# Nanobody substitutions against UPF0102 protein AMS18_06045

The surface this nanobody covers on its target, UPF0102 protein AMS18_06045, is a strand near the C-terminus, the loops at its ends and one face of a neighbouring helix. All structures and binding effects described here are computed, not measured.

Target sequence: MSLKSDPATWRDPRHRRGAAGEQVARQFLERQGWAVMSHRFRLGRLEVDLVARKGSLVSFIEVKTRSGAAFGSPLEAVTWQKKREIVRVAQGWMARFGRPEDVYRFDVIGVTMSGPVTKVTHVADAFRPGWR

Starting nanobody: QVQLVESGGGLVQAGDSLRLACAASGITDSDFNMGWFRQAPGKEREYIARIERILGKTYYADSVKGRYTISRDNAKNTAYLQMNSLKPEDTANYYCAAIFRSSKRGITELIWYWGQGTQVTVSS

Numbering runs sequentially along each chain, not by an antibody scheme. The binder's CDR3 loop and the framework just after it lie along the target strand: binder G106, T108, L110, W112 and W114 form backbone hydrogen bonds with target A124, H122, V120, T118 and P116, respectively. Each mutant is made from and compared with the template, the best design so far.

## T108I+I111T

Binder T108 rests against target F28, and binder I111 against target K119. What happens when they trade side chains?

Predicted binding is essentially unchanged, so the template stays. I108 keeps the F28 contact and the backbone bond to target H122, while T111 only grazes the strand. Close packing at 111 seems dispensable.

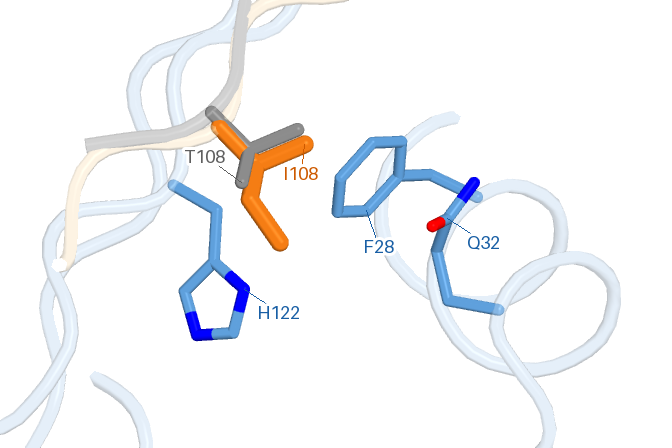
T108I beside target F28, Q32 and H122, with the old side chain gray, the new one orange and target residues blue. Dashes in these pictures mark polar contacts in a single prediction; some don't hold up in repeat predictions, and the text doesn't count them.

## R101L+T108F

Binder R101 hydrogen-bonds to target Q32, and T108 touches target F28. How do leucine and phenylalanine fare in their places?

The predicted effect is strongly negative, and the template is kept. The mutant cannot be placed reliably on the target, so its contacts are unknown. A ring at 108 may crowd the helix, but either substitution could be responsible.

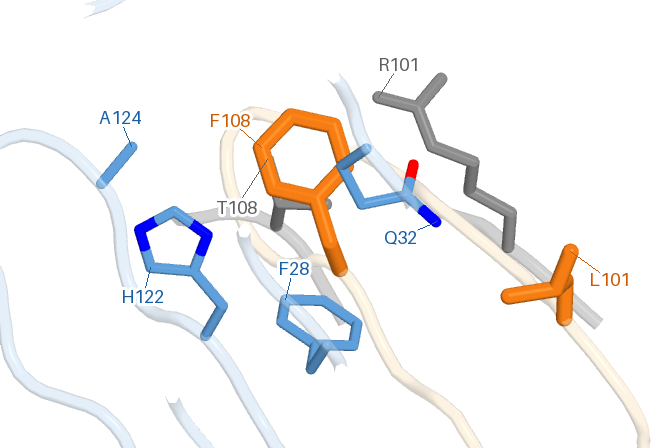
R101L+T108F with target F28, Q32, H122 and A124.

## F32Y

Binder F32, in CDR1, has no stable contact with the target. What does tyrosine do here?

It is predicted to strengthen binding, and this mutant becomes the template. Y32 has no stable target contact either, so the interface does not explain the gain.

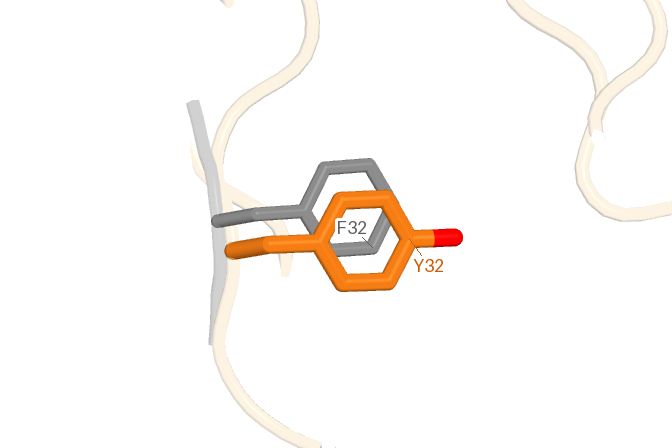
F32Y, with no target residue near enough to draw.

## R101V+W112Y

Binder R101 bonds to target Q32, while W112 lies against target T118 and V120. What follows from valine and tyrosine?

Predicted binding is improved, and both substitutions carry forward. V101 makes no lasting contact. Y112 keeps the packing and backbone bond with T118 but leaves V120, and binder R45 gains a backbone hydrogen bond to target Q27. Smaller side chains may let the framework settle against the helix, though neither substitution can be credited alone.

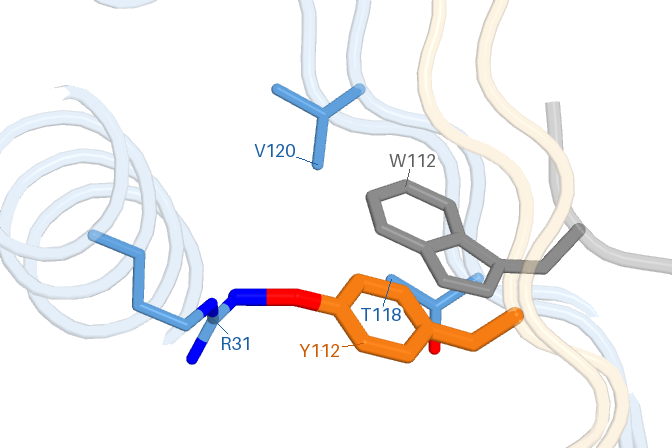
W112Y near target R31, T118 and V120.

## L110R+I111M

Binder L110 sits against target F28, and I111 against target K119. How are arginine and methionine received?

The pair is expected to reduce affinity and is dropped. R110 still touches F28 but brings its positive charge close to target R31, a plausible source of repulsion. M111 spreads across target F71, V117 and K119, and its share in the loss is unknown.

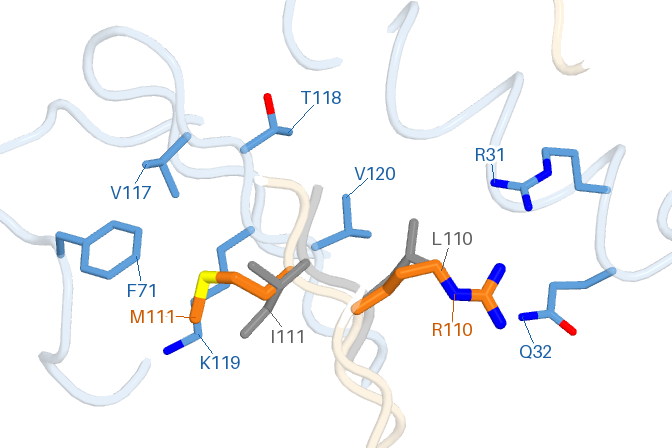
L110R+I111M with target R31, Q32, F71 and V117 through V120.

## S103R+G106R

Binder S103 has no regular target partner, and G106 meets target A124 through its backbone. What if both become arginine?

This is expected to enhance affinity, and both join the template. R103 hydrogen-bonds to target Q32, the former partner of binder R101. R106 keeps the backbone bond and adds packing against A124. Arginine's reach probably makes these contacts possible, and either could account for the gain.

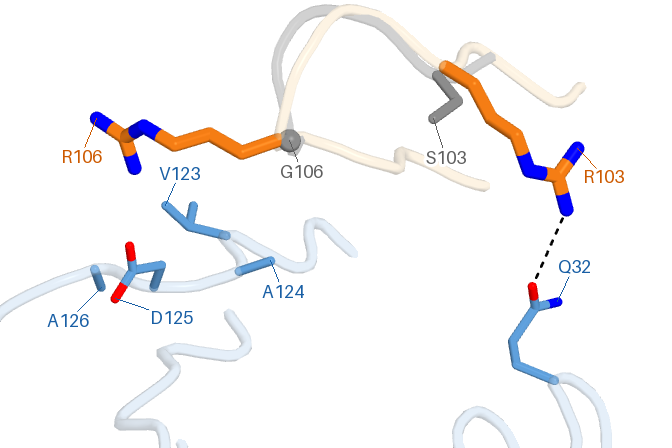
S103R+G106R near target Q32 and V123 through A126.

## L110F+I111V

With binder L110 touching target F28 and I111 touching target K119, what do phenylalanine and valine change?

The predicted effect is neutral, and the template stands. F110 reaches target F28 and Q32, and V111 still meets K119. However, binder T108 loses F28, and binder E109 loses its salt bridge to K119. Gains and losses may cancel.

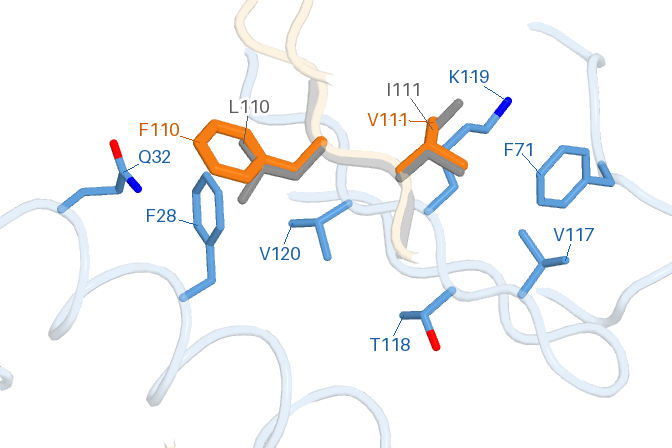
L110F+I111V with target F28, Q32, F71 and V117 through V120.

## L110I+Y112L

Binder L110 contacts target F28, while Y112 contacts target T118 and, in this template, hydrogen-bonds to target R31. How do isoleucine and leucine compare?

Predicted binding is about the same, so neither is adopted. Both keep their packing partners and backbone bonds. The bond to R31 disappears, while binder R106 gains one to the backbone of target A124. Position 112 apparently does not require a ring.

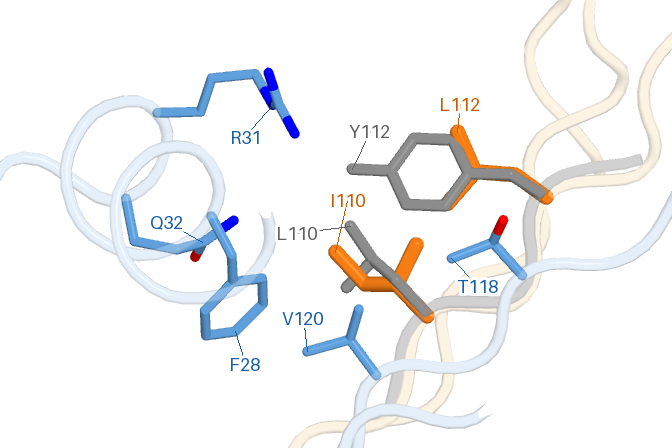
L110I+Y112L beside target F28, R31, Q32, T118 and V120.

## R103Y+I111W

Binder R103 bonds to target Q32, and I111 leans on target K119. What comes of making both aromatic?

Predicted binding is greatly reduced, and the template remains. Y103 loses Q32. W111 covers target F71, V117 and K119, but binder E109 loses its hydrogen bond to target T121. The extra packing seemingly cannot make up for the missing polar contacts.

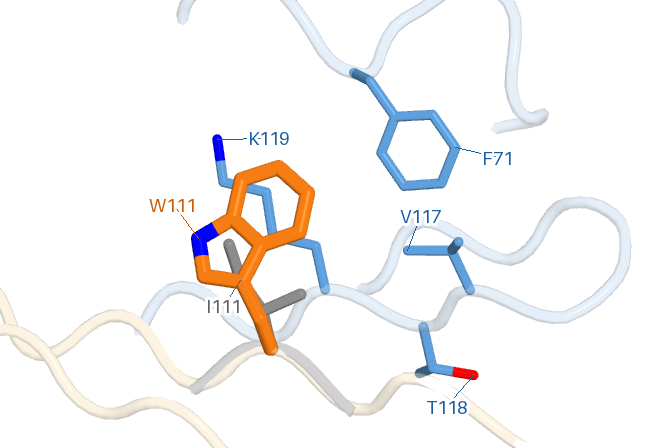
I111W near target F71, V117, T118 and K119.

## R106G+L110V

Binder R106 lies against target A124, and L110 against target F28. What happens when both shrink?

Expected affinity hardly moves, so the template is retained. Both backbone bonds survive and V110 still reaches F28. Binder T108 loses F28, while binder E44 gains a hydrogen bond to target Q23. Since glycine is tolerated at 106, R103 probably supplies more of the earlier gain from the two arginines.

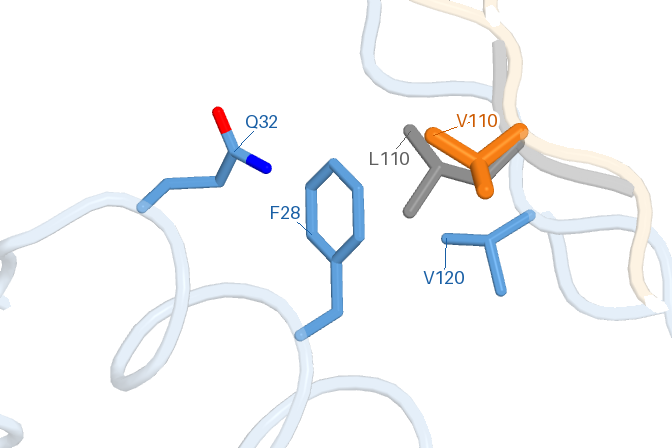
L110V with target F28, Q32 and V120.

## I107K+L110I

Binder I107 touches target V123, and L110 touches target F28. What is the effect of lysine and isoleucine?

Predicted binding is unchanged, as is the template. K107 rests against target T121 instead, and I110 keeps leucine's contacts. Lysine's long hydrocarbon stem may stand in for a nonpolar side chain.

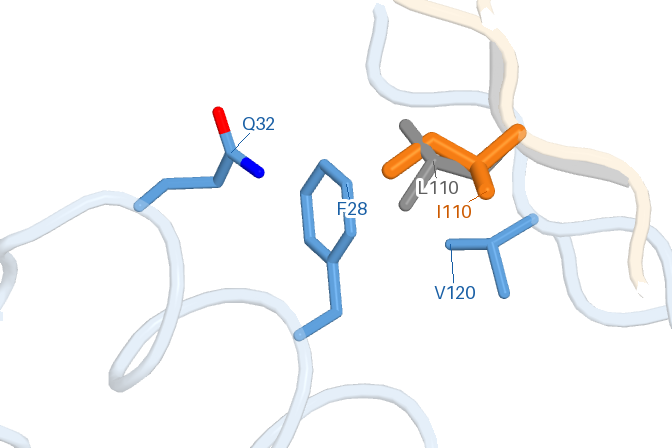
L110I next to target F28, Q32 and V120.

## E109G

Binder E109 lies against target K119, forms a salt bridge with it and hydrogen-bonds to target T121. What does glycine do in its place?

It is predicted to weaken binding sharply and is not kept. G109 holds no stable contact, and the binder shifts on the target. This single substitution shows that the position matters, probably through glutamate's contacts and perhaps also because glycine loosens a strand.

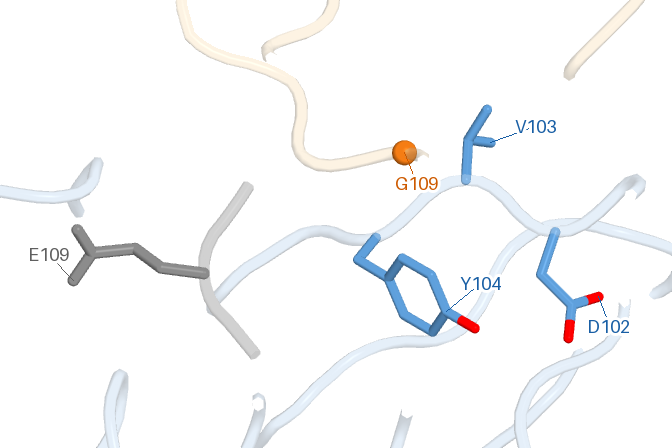
E109G, with the old binder laid onto the new pose near target D102, V103 and Y104.

## Y112F

Binder Y112 bonds to target R31 and touches target T118. What happens without its hydroxyl?

The predicted effect is negligible, and tyrosine stays. F112 keeps the packing and backbone bond with T118. The R31 bond is lost, as is the salt bridge from binder E109 to target K119, suggesting that neither is essential and that E109 offers more than charge.

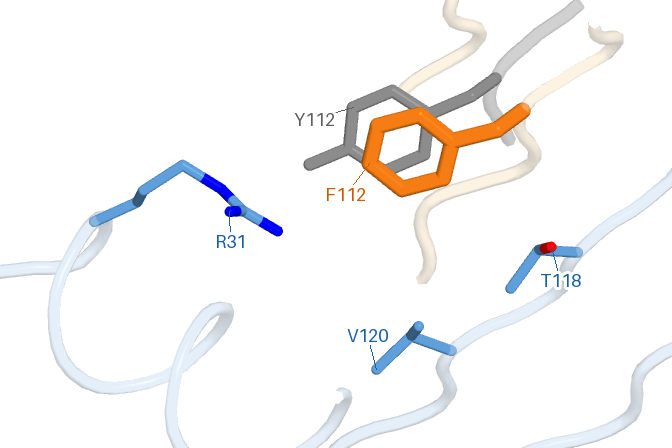
Y112F beside target R31, T118 and V120.

## L110P+Y112W

Binder L110 touches target F28 and pairs with the backbone of target V120, while Y112 engages target R31 and T118. How do proline and tryptophan fare?

Expected affinity falls steeply, and the mutant is discarded. The binder sits differently, with P110 against target M94 and W112 against target G98, R99 and P100. Proline is the likelier cause: it lacks the backbone NH used in strand pairing, whereas W112 fits the starting interface.

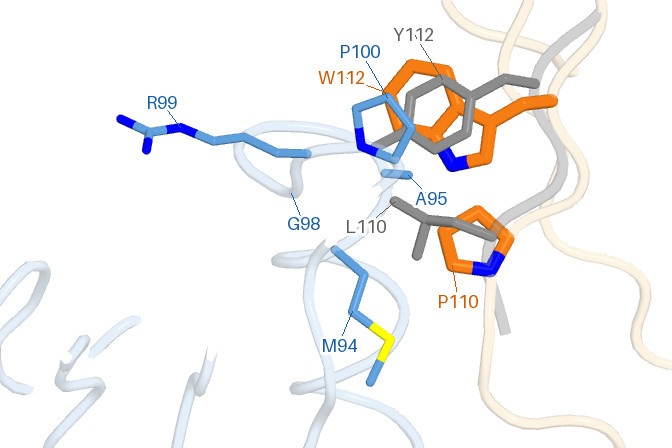
L110P+Y112W, with the old binder laid onto the new pose by target M94, A95, G98, R99 and P100.

## R103F+I107K

Binder R103 bonds to target Q32, and I107 contacts target V123. What do phenylalanine and lysine bring?

The predicted effect is strongly negative, leaving the template in place. F103 finds no steady partner, and K107 moves to target T121. Because I107K is tolerated alongside L110I, the loss of R103 and its Q32 bond is the more probable cause.

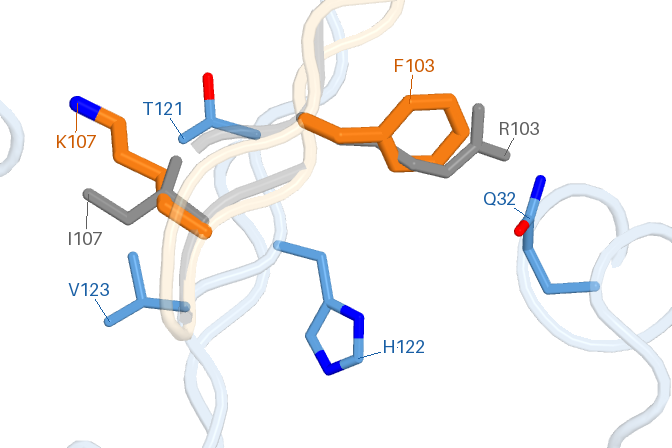
R103F+I107K with target Q32, T121, H122 and V123.

## L110D+Y112I

Binder L110 meets target F28, and Y112 meets target R31 and T118. What if they become aspartate and isoleucine?

Predicted binding is reduced, and neither carries forward. D110 touches F28 and forms a salt bridge with R31, while I112 keeps only its backbone bond. Binder E44 loses a hydrogen bond to target Q27, and binder I107 leaves target V123. The salt bridge may not repay these losses and the cost of placing a charge against F28.

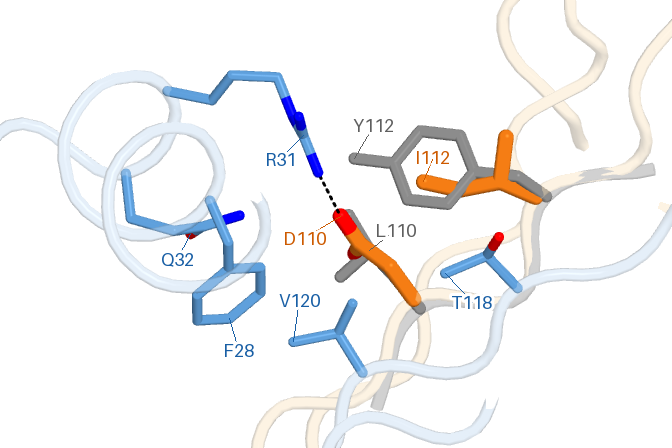
L110D+Y112I near target F28, R31, Q32, T118 and V120.

## T108Y+I111E

Binder T108 lies against target F28, and I111 against target K119. How do tyrosine and glutamate perform?

They are predicted to weaken binding, so the template holds. Y108 contacts target F28 and Q32, E111 touches target V117 without bridging to K119, and binder Y112 loses its bond to target R31. Bulk at 108 or charge at 111 could be at fault.

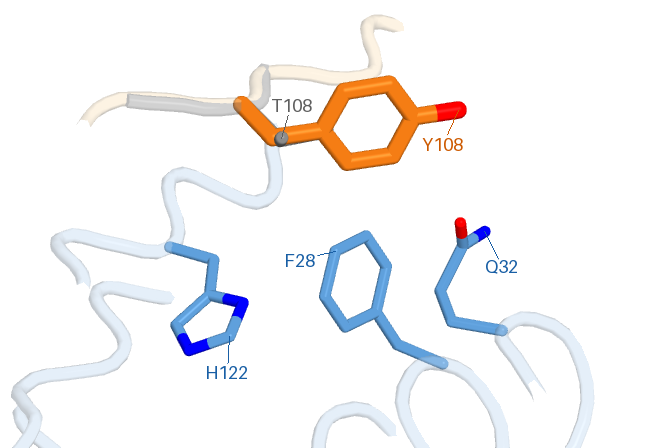
T108Y with target F28, Q32 and H122.

## T108P+Y113K

Binder T108 touches target F28 and pairs with the backbone of target H122, while Y113 covers target V117. What follows from proline and lysine?

Predicted binding is severely reduced, and the mutant is set aside. No reliable placement emerges, so contacts cannot be read. Proline probably interrupts strand pairing, though losing the ring at 113 may contribute.

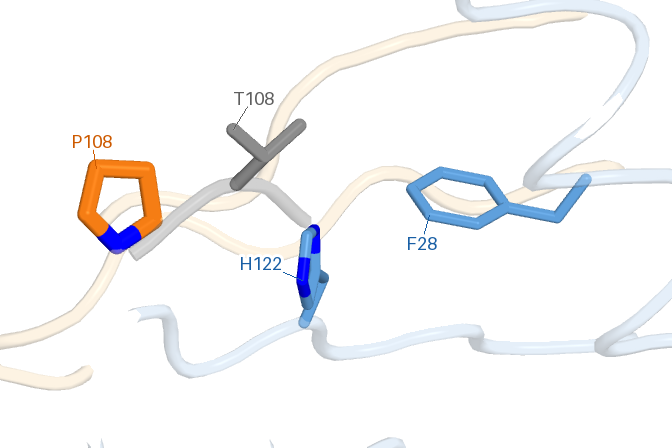
T108P, with the mutant laid onto the earlier design's pose beside target F28 and H122.

## F32Y+R101V+S103R+G106R+W112Y

The best design overall carries these substitutions. Its predicted binding is far better than the starting nanobody's, and its interface is modelled with confidence.

Final sequence: QVQLVESGGGLVQAGDSLRLACAASGITDSDYNMGWFRQAPGKEREYIARIERILGKTYYADSVKGRYTISRDNAKNTAYLQMNSLKPEDTANYYCAAIFVSRKRRITELIYYWGQGTQVTVSS

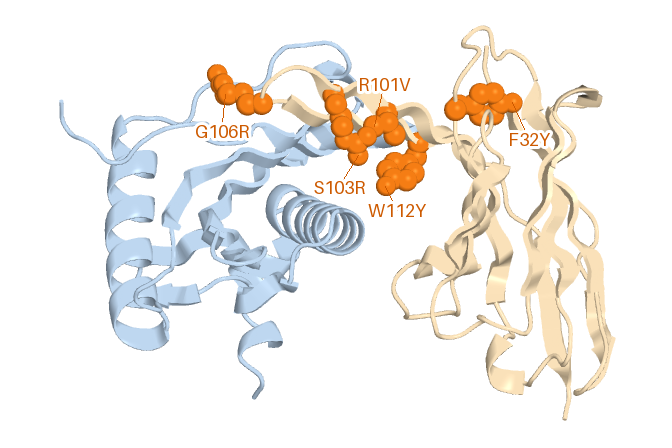
The final complex, with the target pale blue, the binder pale orange and side chains that differ from the start as orange spheres.

What does this target want from a binder? The predictions favor an unbroken strand pairing, from binder positions 106, 108, 110, 112 and 114 to the target backbone between A124 and P116. Among side chains, they most clearly favor glutamate at 109, facing target K119 and T121, and arginine at 103, reaching target Q32. Tyrosine at binder position 32 also helps, for reasons the contacts leave open.

Against target F28, they favor threonine or isoleucine at 108 and a nonpolar residue at 110, where leucine, isoleucine, valine and phenylalanine all serve. Position 112 accepts tyrosine, phenylalanine or leucine against target T118, and 111 accepts modest, uncharged side chains. Binder E44, R45 and Y47 complete the interface along the helix.

The predictions argue against glycine at 109. On the less direct evidence of paired substitutions, they also disfavor proline in the paired strand, either charge at 110, and aromatic rings at 103 or 108.